Shaping a helical minibinder for a Paenibacillus 3D domain-containing protein

How can one small protein complement both greasy and polar surfaces? The site on this target, a 3D domain-containing protein from Paenibacillus, combines helices bearing leucine and isoleucine with loops rich in hydrogen-bonding groups and scattered charges. A binder must cover nonpolar patches without leaving buried polar atoms unpaired.

Target sequence: MKLLKVVSGAALSSAMLLTIASGAFAQASSPVAKEASDVSVTLDGKTTTFSSAEIDRLAAQNNVDANALRKAIESGPDEERRFSPFSKLPQLKNKGITTQEQLDQANAQRLSSTGEPLVKSKAASKSSSFSALSTISKTNQDSTAYNWTGNQTANGNWPALGICAVHRQIDIGGSTYAPVIPFGKLLSTNKDIWLPDGVGYKSDFTVDDTGSGPNRTAYWIDIYYHNDTQSAINYGVIKLDYTYTS

Starting binder, 71 residues in three helices: MRRSRILREALEEARDYYRRLQSYDPKEAATLLLAFQLRLFRRMQERGASEEEIEEVKRLIDEYNDRIERR

Here is the predicted structure of the unmutated complex.
């Protein structure tokens, strides 16, 4: 598919992308199919305008619907997806989930792609007095799930099941890009969490990655699910407690 | 690493956004990623990002587009 696009050859096509995005002042308007309008948005406090011709051209080049692209530019990132069950409506409709009651039932079950409960209570764990002296606890933190993007983690490793991502310091009001929990720390969660590919339930996760995590708690964790997209979707947002040794 | 703040923020934003898009239908994900790319590159330009920095982010987003198309 990408090989069929006009933008072939130059990987330096930031100038081509800029030309597509900025240099397309000339209207390529021909059909009367729609009365398209320019889209103006505020980026970093400054008004930026994308012309209707620019939007139509980019939509055609990328085989996407021009009106959908216009709406996406106007709306920006999907900020409601964090805690809204309706941010998953396209996939839920494909599963026959069309009412709030059906969605509430699916979320309450929180099942993996193979029908396992994604989280379950574990037996109370006891820490020794030596562990208590250096143990750091985080309570009531958001947890989410993510899939392989084809890239190494922020720590420079190929991701593996059993890792998680955390915020960077700058994401929670700090001034550096360092992870809020040092890479390599082993987090012990208060629930067993199902992982795919035969791994099964785990309650320990190694910090190896970072993410911006907008609208998440300061010590949110993002649990790696490899290619099991359905389980990551079903995970949603689950509150966890966890500990680690400093 | 000698990456600028602008570049590091943009790469992390793109990675995080792509993670969110994995739960969407491929055509919807492609549309959202393109809108995100347009807004991100304009912000990078306004913040003074170099052509090299924008190109590095573009390579990442192009890889994400390829993965969406294969889904």
């Amino acid at each position: 598919m990408k090989l069929l696009k006009v933008v072939s050859g130059a990987a330096l096509s930031s100038a081509m992308l800029l030309t597509i995005a900025s240099g397309a002042f000339a209207q390529a308007s021909s059909p009367v199919a729609k009365e398209a309008s320019d889209v103006s948005v505020t980026l970093d406090g400054k008004t930026t305008t994308f012309s209707s011709a620019e939007i139509d051209r980019l939509a055609a080049q990328n085989n996407v619907d021009a009106n959908a692209l216009r709406k996406a530019i106007e709306s920006g990132p999907d900020e409601e997806r964090r805690f809204s069950p309706f941010s998953k409506l396209p996939q839920l409709k494909n599963k026959g989930i069309t009412t709030q009651e059906q969605l509430d039932q699916a979320n309450a079950q929180r099942l993996s792609s193979t029908g396992e409960p994604l989280v379950k209570s574990k037996a109370a764990s006891k820490s020794s007095s030596f562990s208590a002296l250096s143990t750091i606890s985080k309570t009531n933190q958001d947890s989410t799930a993510y899939n392989w993007t084809g890239n190494q983690t922020a720590n420079g490793n190929w991701p593996a099941l059993g890792i998680c991502a955390v915020h960077r310091q700058i994401d929670i009001g700090g001034s550096t890009y360092a992870p809020v929990i040092p890479f390599g720390k082993l987090l012990s969660t208060n629930k067993d969490i199902w992982l795919p590919d035969g791994v099964g339930y785990k309650s320990d996760f190694t910090v190896d990655d970072t993410g911006s995590g907008p609208n998440r708690t300061a010590y949110w964790i993002d649990i790696y699910y490899h290619n099991d997209t359905q389980s990551a979707i079903n995970y949603g947002v689950i509150k966890l407690d966890y500990t680690y040794t400093s | 690493m000698r990456r600028s703040r602008i570049l590091r923020e943009a790469l992390e934003e793109a990675r995080d956004y792509y993670r969110r898009l994995q739960s969407y239908d491929p055509k919807e994900a492609a549309t959202l990623l393109l809108a995100f790319q347009l807004r991100l590159f304009r912000r990078m330009q306004e913040r003074g990002a170099s052509e090299e920095e924008i190109e590095e982010v573009k390579r990442l987003i192009d890889e994400y587009n390829d993965r969406i198309e294969r889904r």

All structures here are models, and every effect on binding is a prediction that no experiment has checked. Each round makes one or two substitutions in the current lead, initially the starting binder, and is compared with it.

What does Glu69Asp do? Binder Glu69, in the third helix, has no steady contact with the target. The variant ranks about the same and is not kept. Asp69 makes no steady contact either, so shortening this acid probably leaves the interface undisturbed.

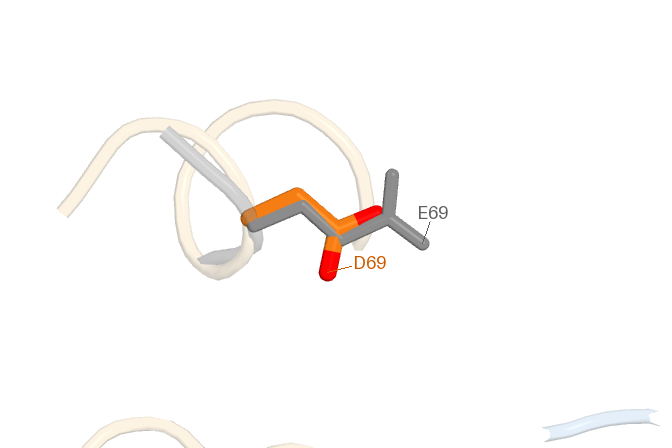
Glu69Asp has no target residue close enough to draw; close-ups show old side chains in gray, new ones in orange and target residues in blue. In every panel, a dashed line is a polar contact in that particular model; the text counts only contacts that most of the models share.

How do Asp16His and Arg43Asp fare together? In the first helix, Asp16 hydrogen-bonds to target Ser212; in the second, Arg43 lies against target Leu43 and Asp44. The pair ranks far worse, and no reliable bound arrangement emerges. Histidine may fit the serine's loop poorly, and the new aspartate may repel Asp44, but their effects cannot be separated.

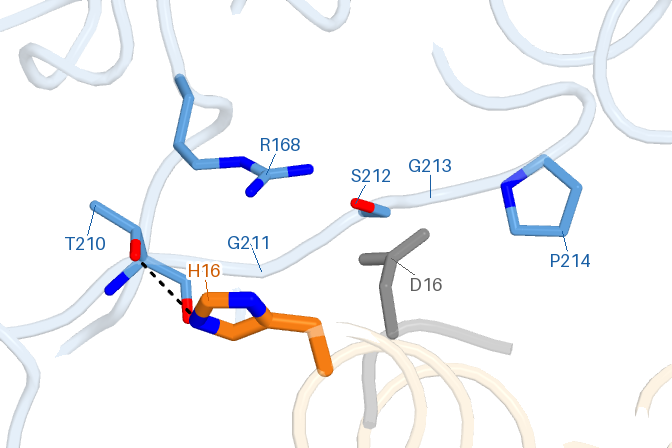
Asp16His is shown with target Arg168 and the stretch from Thr210 to Pro214.

Can the second helix take Ala35Glu? Ala35 rests against target Ala72 and Ile73. The substitution is computed to be strongly unfavorable, leaving the binder's placement uncertain. Glutamate plausibly brings both excess bulk and an unpaired charge to a nonpolar contact.

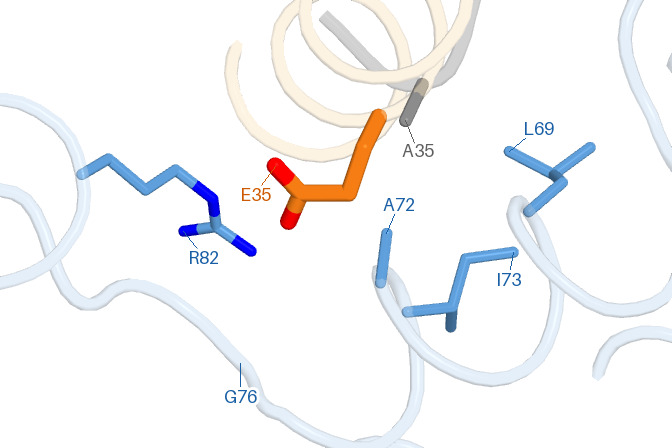
Ala35Glu is shown near target Leu69, Ala72 and Ile73.

What follows from Arg15Thr with Lys58Leu? Arg15, in the first helix, forms a salt bridge with target Asp209, while Lys58, in the third, touches target Leu17. This variant ranks worse. Thr15 only grazes target Thr149, and Leu58 meets target Leu12. The binder shifts, losing the contacts of Asp16, Tyr17 and Gln22 with target Ser212, Pro77 and Asn147, respectively. The missing salt bridge is a plausible cause, though either substitution could contribute.

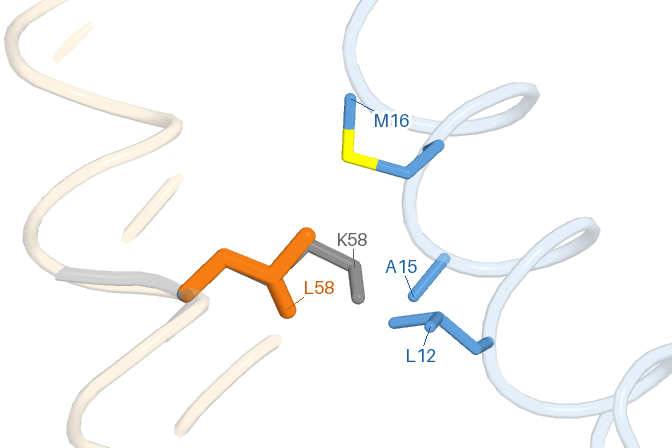
Lys58Leu is shown with target Leu12, Ala15 and Met16, the old binder overlaid on the new pose.

Does Ala35Met suit the spot where alanine meets target Ala72 and Ile73? It ranks far worse, with no dependable binding position. Methionine is uncharged and flexible, which points to size as a difficulty here.

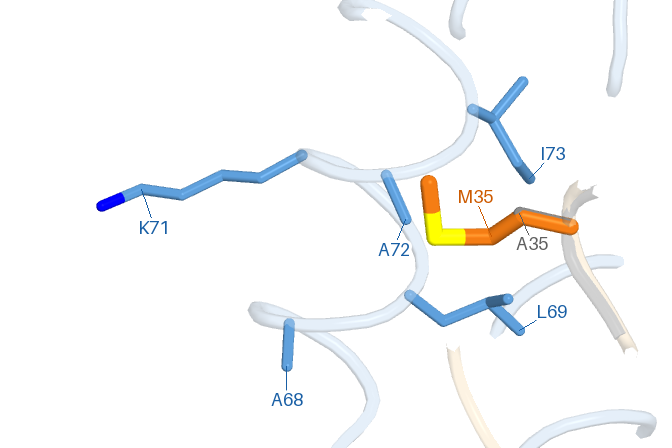
Ala35Met, overlaid on the earlier design's pose, is shown near target Leu69, Ala72 and Ile73.

What happens with Tyr18Lys and Arg43Glu? Tyr18, in the first helix, lies on target Thr149, and Arg43 on target Leu43 and Asp44. The combination is computed to be unfavorable. Lys18 keeps the Thr149 contact and hydrogen-bonds to target Asn151, but Glu43 has no steady partner. As the binder moves, its Glu12 and Glu13 gain contacts around target Tyr177 and Arg168, while its Arg39 and Arg42 lose backbone hydrogen bonds to the target. An acid near Asp44 may loosen the second helix, although the lysine could share the blame.

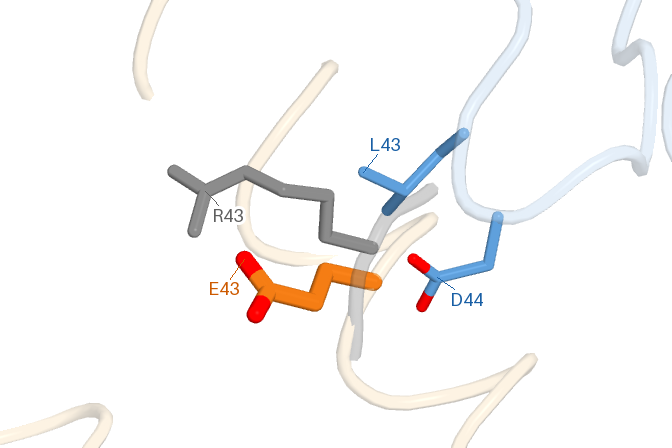
Arg43Glu is shown with target Leu43 and Asp44.

How does the binder respond to Glu12Asp plus Arg42Asn? Glu12, in the first helix, touches target Arg168 and hydrogen-bonds to Thr210. Arg42, in the second, covers target Thr48 and Phe50, bonds to the Thr49 backbone and pairs with Glu54. The result ranks far worse, and the model cannot place it with confidence. Both replacements are shorter and may fall short of these partners.

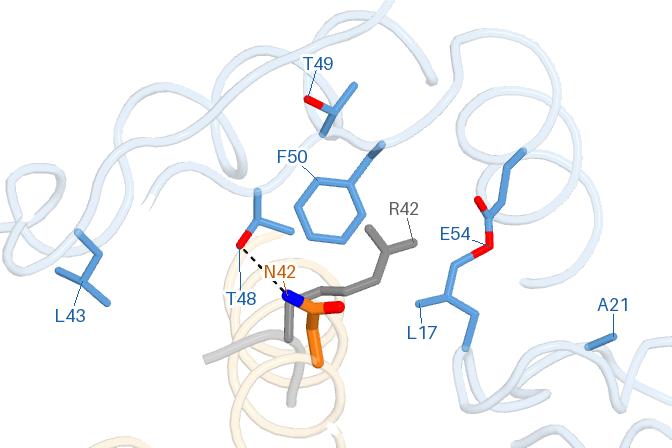
Arg42Asn is shown near target Thr48, Thr49, Phe50 and Glu54.

Would Ala35Phe complement target Ala72 and Ile73, the alanine's neighbors? The computed effect is strongly unfavorable, and no convincing complex forms. A rigid ring probably needs more room than these helices leave between them.

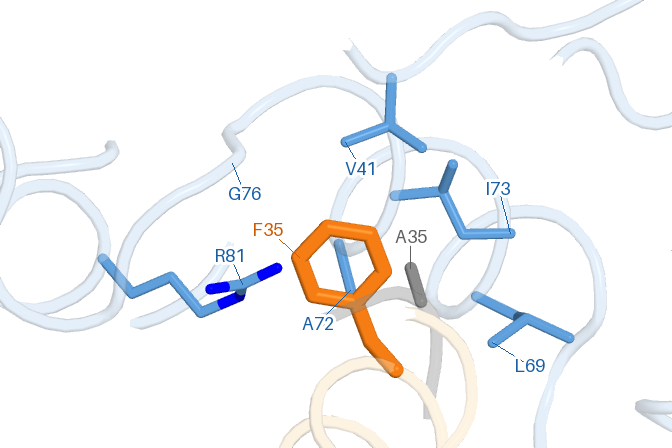
Ala35Phe is shown among target residues including Leu69, Ala72, Ile73 and Arg81.

What about Ala35Leu with Arg43Lys? Ala35 sits on target Ala72 and Ile73, and Arg43 on target Leu43 and Asp44. Together they rank far worse, without a trustworthy pose. Lysine preserves the charge, and every other enlargement of Ala35 has fared badly alone, so leucine is the likelier cause, though it is not isolated.

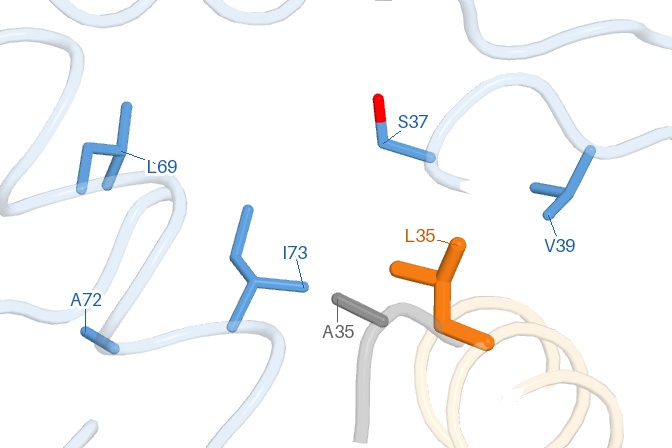
Ala35Leu is shown near target Leu69, Ala72 and Ile73.

What is the effect of Arg39Thr? From the second helix, Arg39 spans target Leu43, Ile73 and Gly76 and hydrogen-bonds to the Ile73 backbone. The variant ranks worse. Thr39 retains only Leu43, the binder shifts, and its Arg43 stops packing against target Asp44. Threonine apparently lacks the reach to supply both the packing and the hydrogen bond.

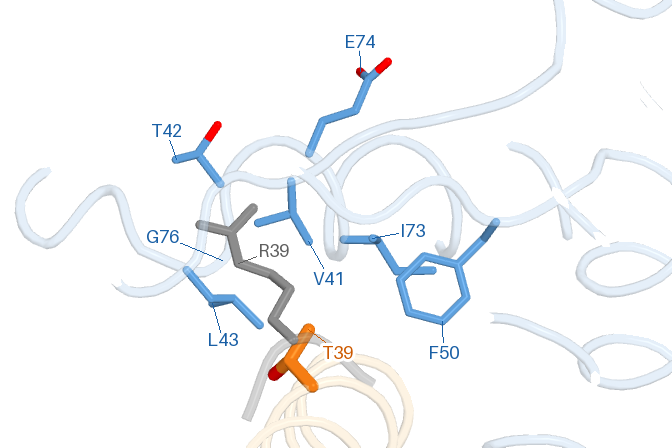
Arg39Thr is shown near target Leu43, Ile73 and Gly76.

How does Glu46Ile compare? Binder Glu46, in the second helix, only brushes the target's Lys46. The substitution ranks better, and this variant becomes the current lead. Ile46 packs against that lysine, probably using the hydrocarbon part of its side chain. Binder Arg42 now meets target Leu43 but gives up its bonds to Thr49 and Glu54, and binder Tyr64 leaves target Thr149. The added nonpolar contact seems to outweigh these losses.

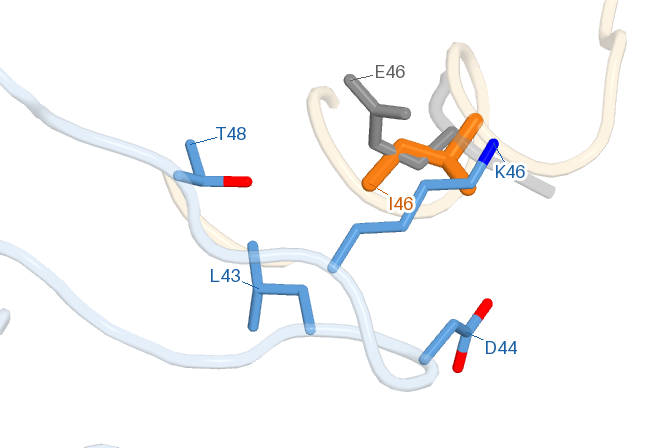
Glu46Ile is shown with target Leu43, Asp44, Lys46 and Thr48.

Where does Ile46Val take the current lead, whose isoleucine rests on target Lys46? The change is computed to be unfavorable, so isoleucine stays. The binder shifts, and Val46 makes only glancing contact with target Leu43, Asp44 and Lys46. Being one carbon smaller, it probably cannot fill the same space.

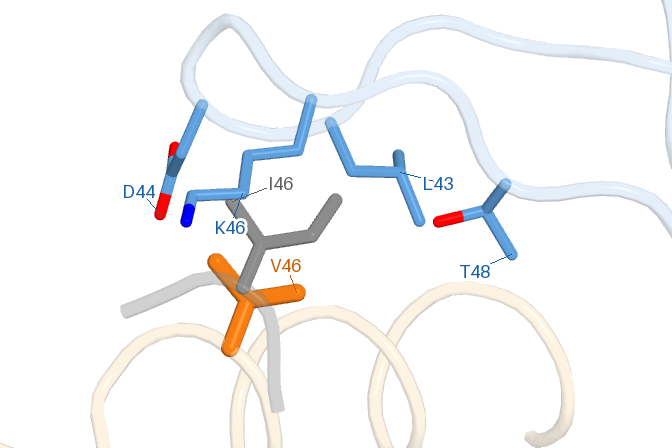
Ile46Val is shown with target Leu43, Asp44, Lys46 and Thr48.

Does Tyr17Phe matter? Tyr17, in the first helix, lies against target Pro77. The ranking is essentially unchanged, and tyrosine is retained. The binder moves and Phe17 has no steady contact, suggesting that the hydroxyl and the proline contact contribute little overall.

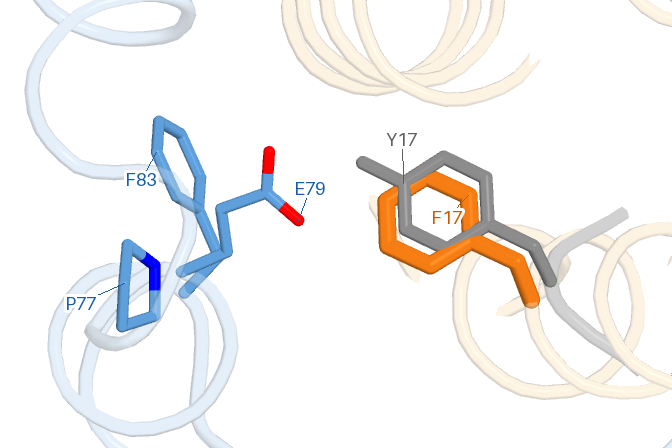
Tyr17Phe is shown with target Pro77, Glu79 and Phe83.

What comes of Glu9Leu with Asp66Leu? Glu9, in the first helix, packs against target Tyr177, while Asp66, in the third, has no steady target contact. The pair is computed to be favorable, and both substitutions enter the current lead. With the binder somewhat repositioned, Leu9 lies on Tyr177 and Leu66 still has no steady partner. Leucine may suit the aromatic ring better, and it also favors helices more than aspartate does, so neither substitution can take sole credit.

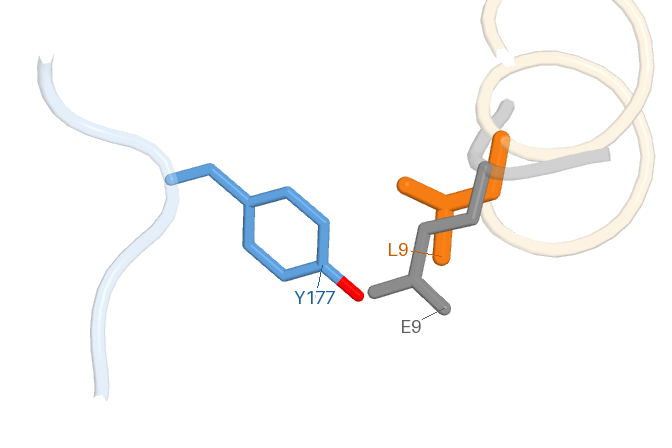
Glu9Leu is shown with target Tyr177.

How do Arg20Lys and Leu60Val perform? Arg20, in the first helix, hydrogen-bonds to target Ser212 and touches Pro214; Leu60, in the third, skims target Asn151. The variant ranks far worse. Lys20 keeps only Pro214, and Val60 has no steady contact. The binder shifts, its Asp16 also loses Ser212, and its Arg15 loses contacts with target Thr149 and Asn151. Arginine's branched head may support this polar network, though valine could also disturb the helical bundle.

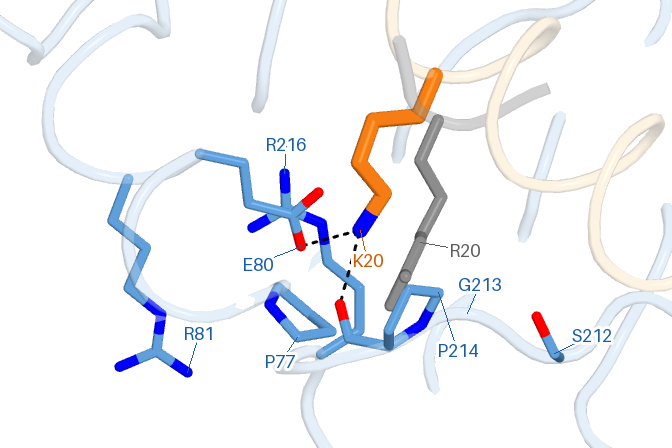
Arg20Lys is shown near target Ser212, Gly213 and Pro214.

What results from Gln45Leu and Asp62Met? Gln45, in the second helix, lightly touches target Leu18, and Asp62, in the third, has no steady contact. The pair ranks worse and is set aside. Neither new side chain settles against the target. Binder Arg19 gains a hydrogen bond to the target's Thr210 backbone, and binder Arg42 trades target Leu43 for a salt bridge with Glu54. These contacts do not clearly explain the decline.

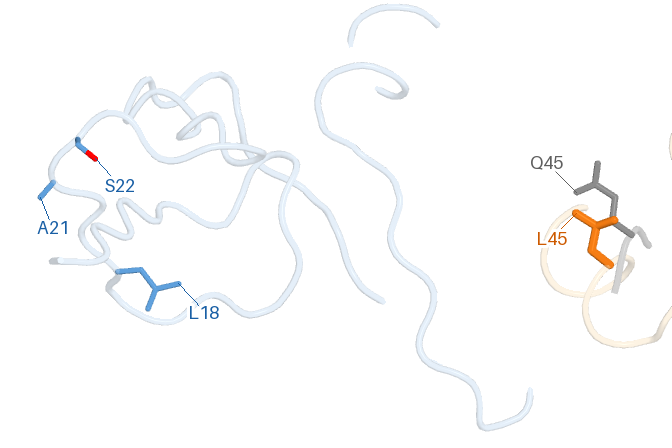
Gln45Leu is shown with target Leu18, Ala21 and Ser22.

The best design overall carries Glu9Leu, Glu46Ile and Asp66Leu. It ranks far better than the starting binder, and its interface is modeled with confidence.

Final binder: MRRSRILRLALEEARDYYRRLQSYDPKEAATLLLAFQLRLFRRMQIRGASEEEIEEVKRLIDEYNLRIERR

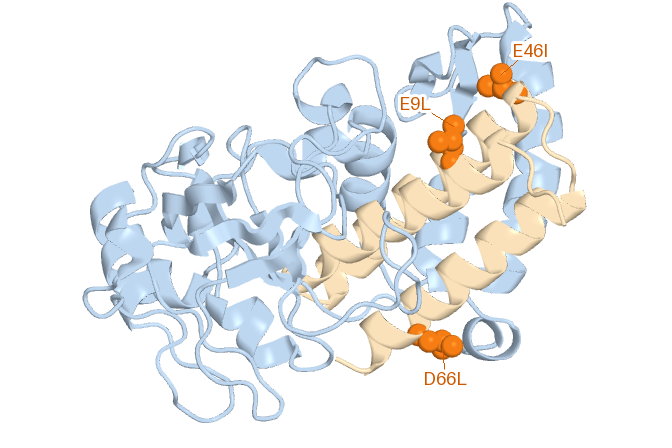
The final complex shows the target in pale blue and the binder in pale orange, with side chains that differ from the start as orange spheres.

What does this target want from a binder? Along the second helix, the predictions favor close packing by binder Thr31, Leu34, Ala35 and Leu38 against the surface around target Leu69, Ala72 and Ile73. Position 35 should stay small, since every larger side chain tried loses a reliable pose. Position 39 favors arginine's reach to the Ile73 backbone, and position 46 favors isoleucine over glutamate or valine beside target Lys46. Arg42 and Arg43 appear worth keeping, and acids near target Asp44 worth avoiding, although that evidence comes from paired substitutions.

Along the first helix, the modeled interface is largely polar: binder Arg15 and Arg19 pair with target Asp209 and Asp222, while binder Asp16 and Arg20 hydrogen-bond to target Ser212. Leucine at position 9, against target Tyr177, is favored in combination with Leu66. Overall, the predictions favor preserving this polar network and adding nonpolar side chains where they reach the target, without crowding position 35 or shortening the arginines.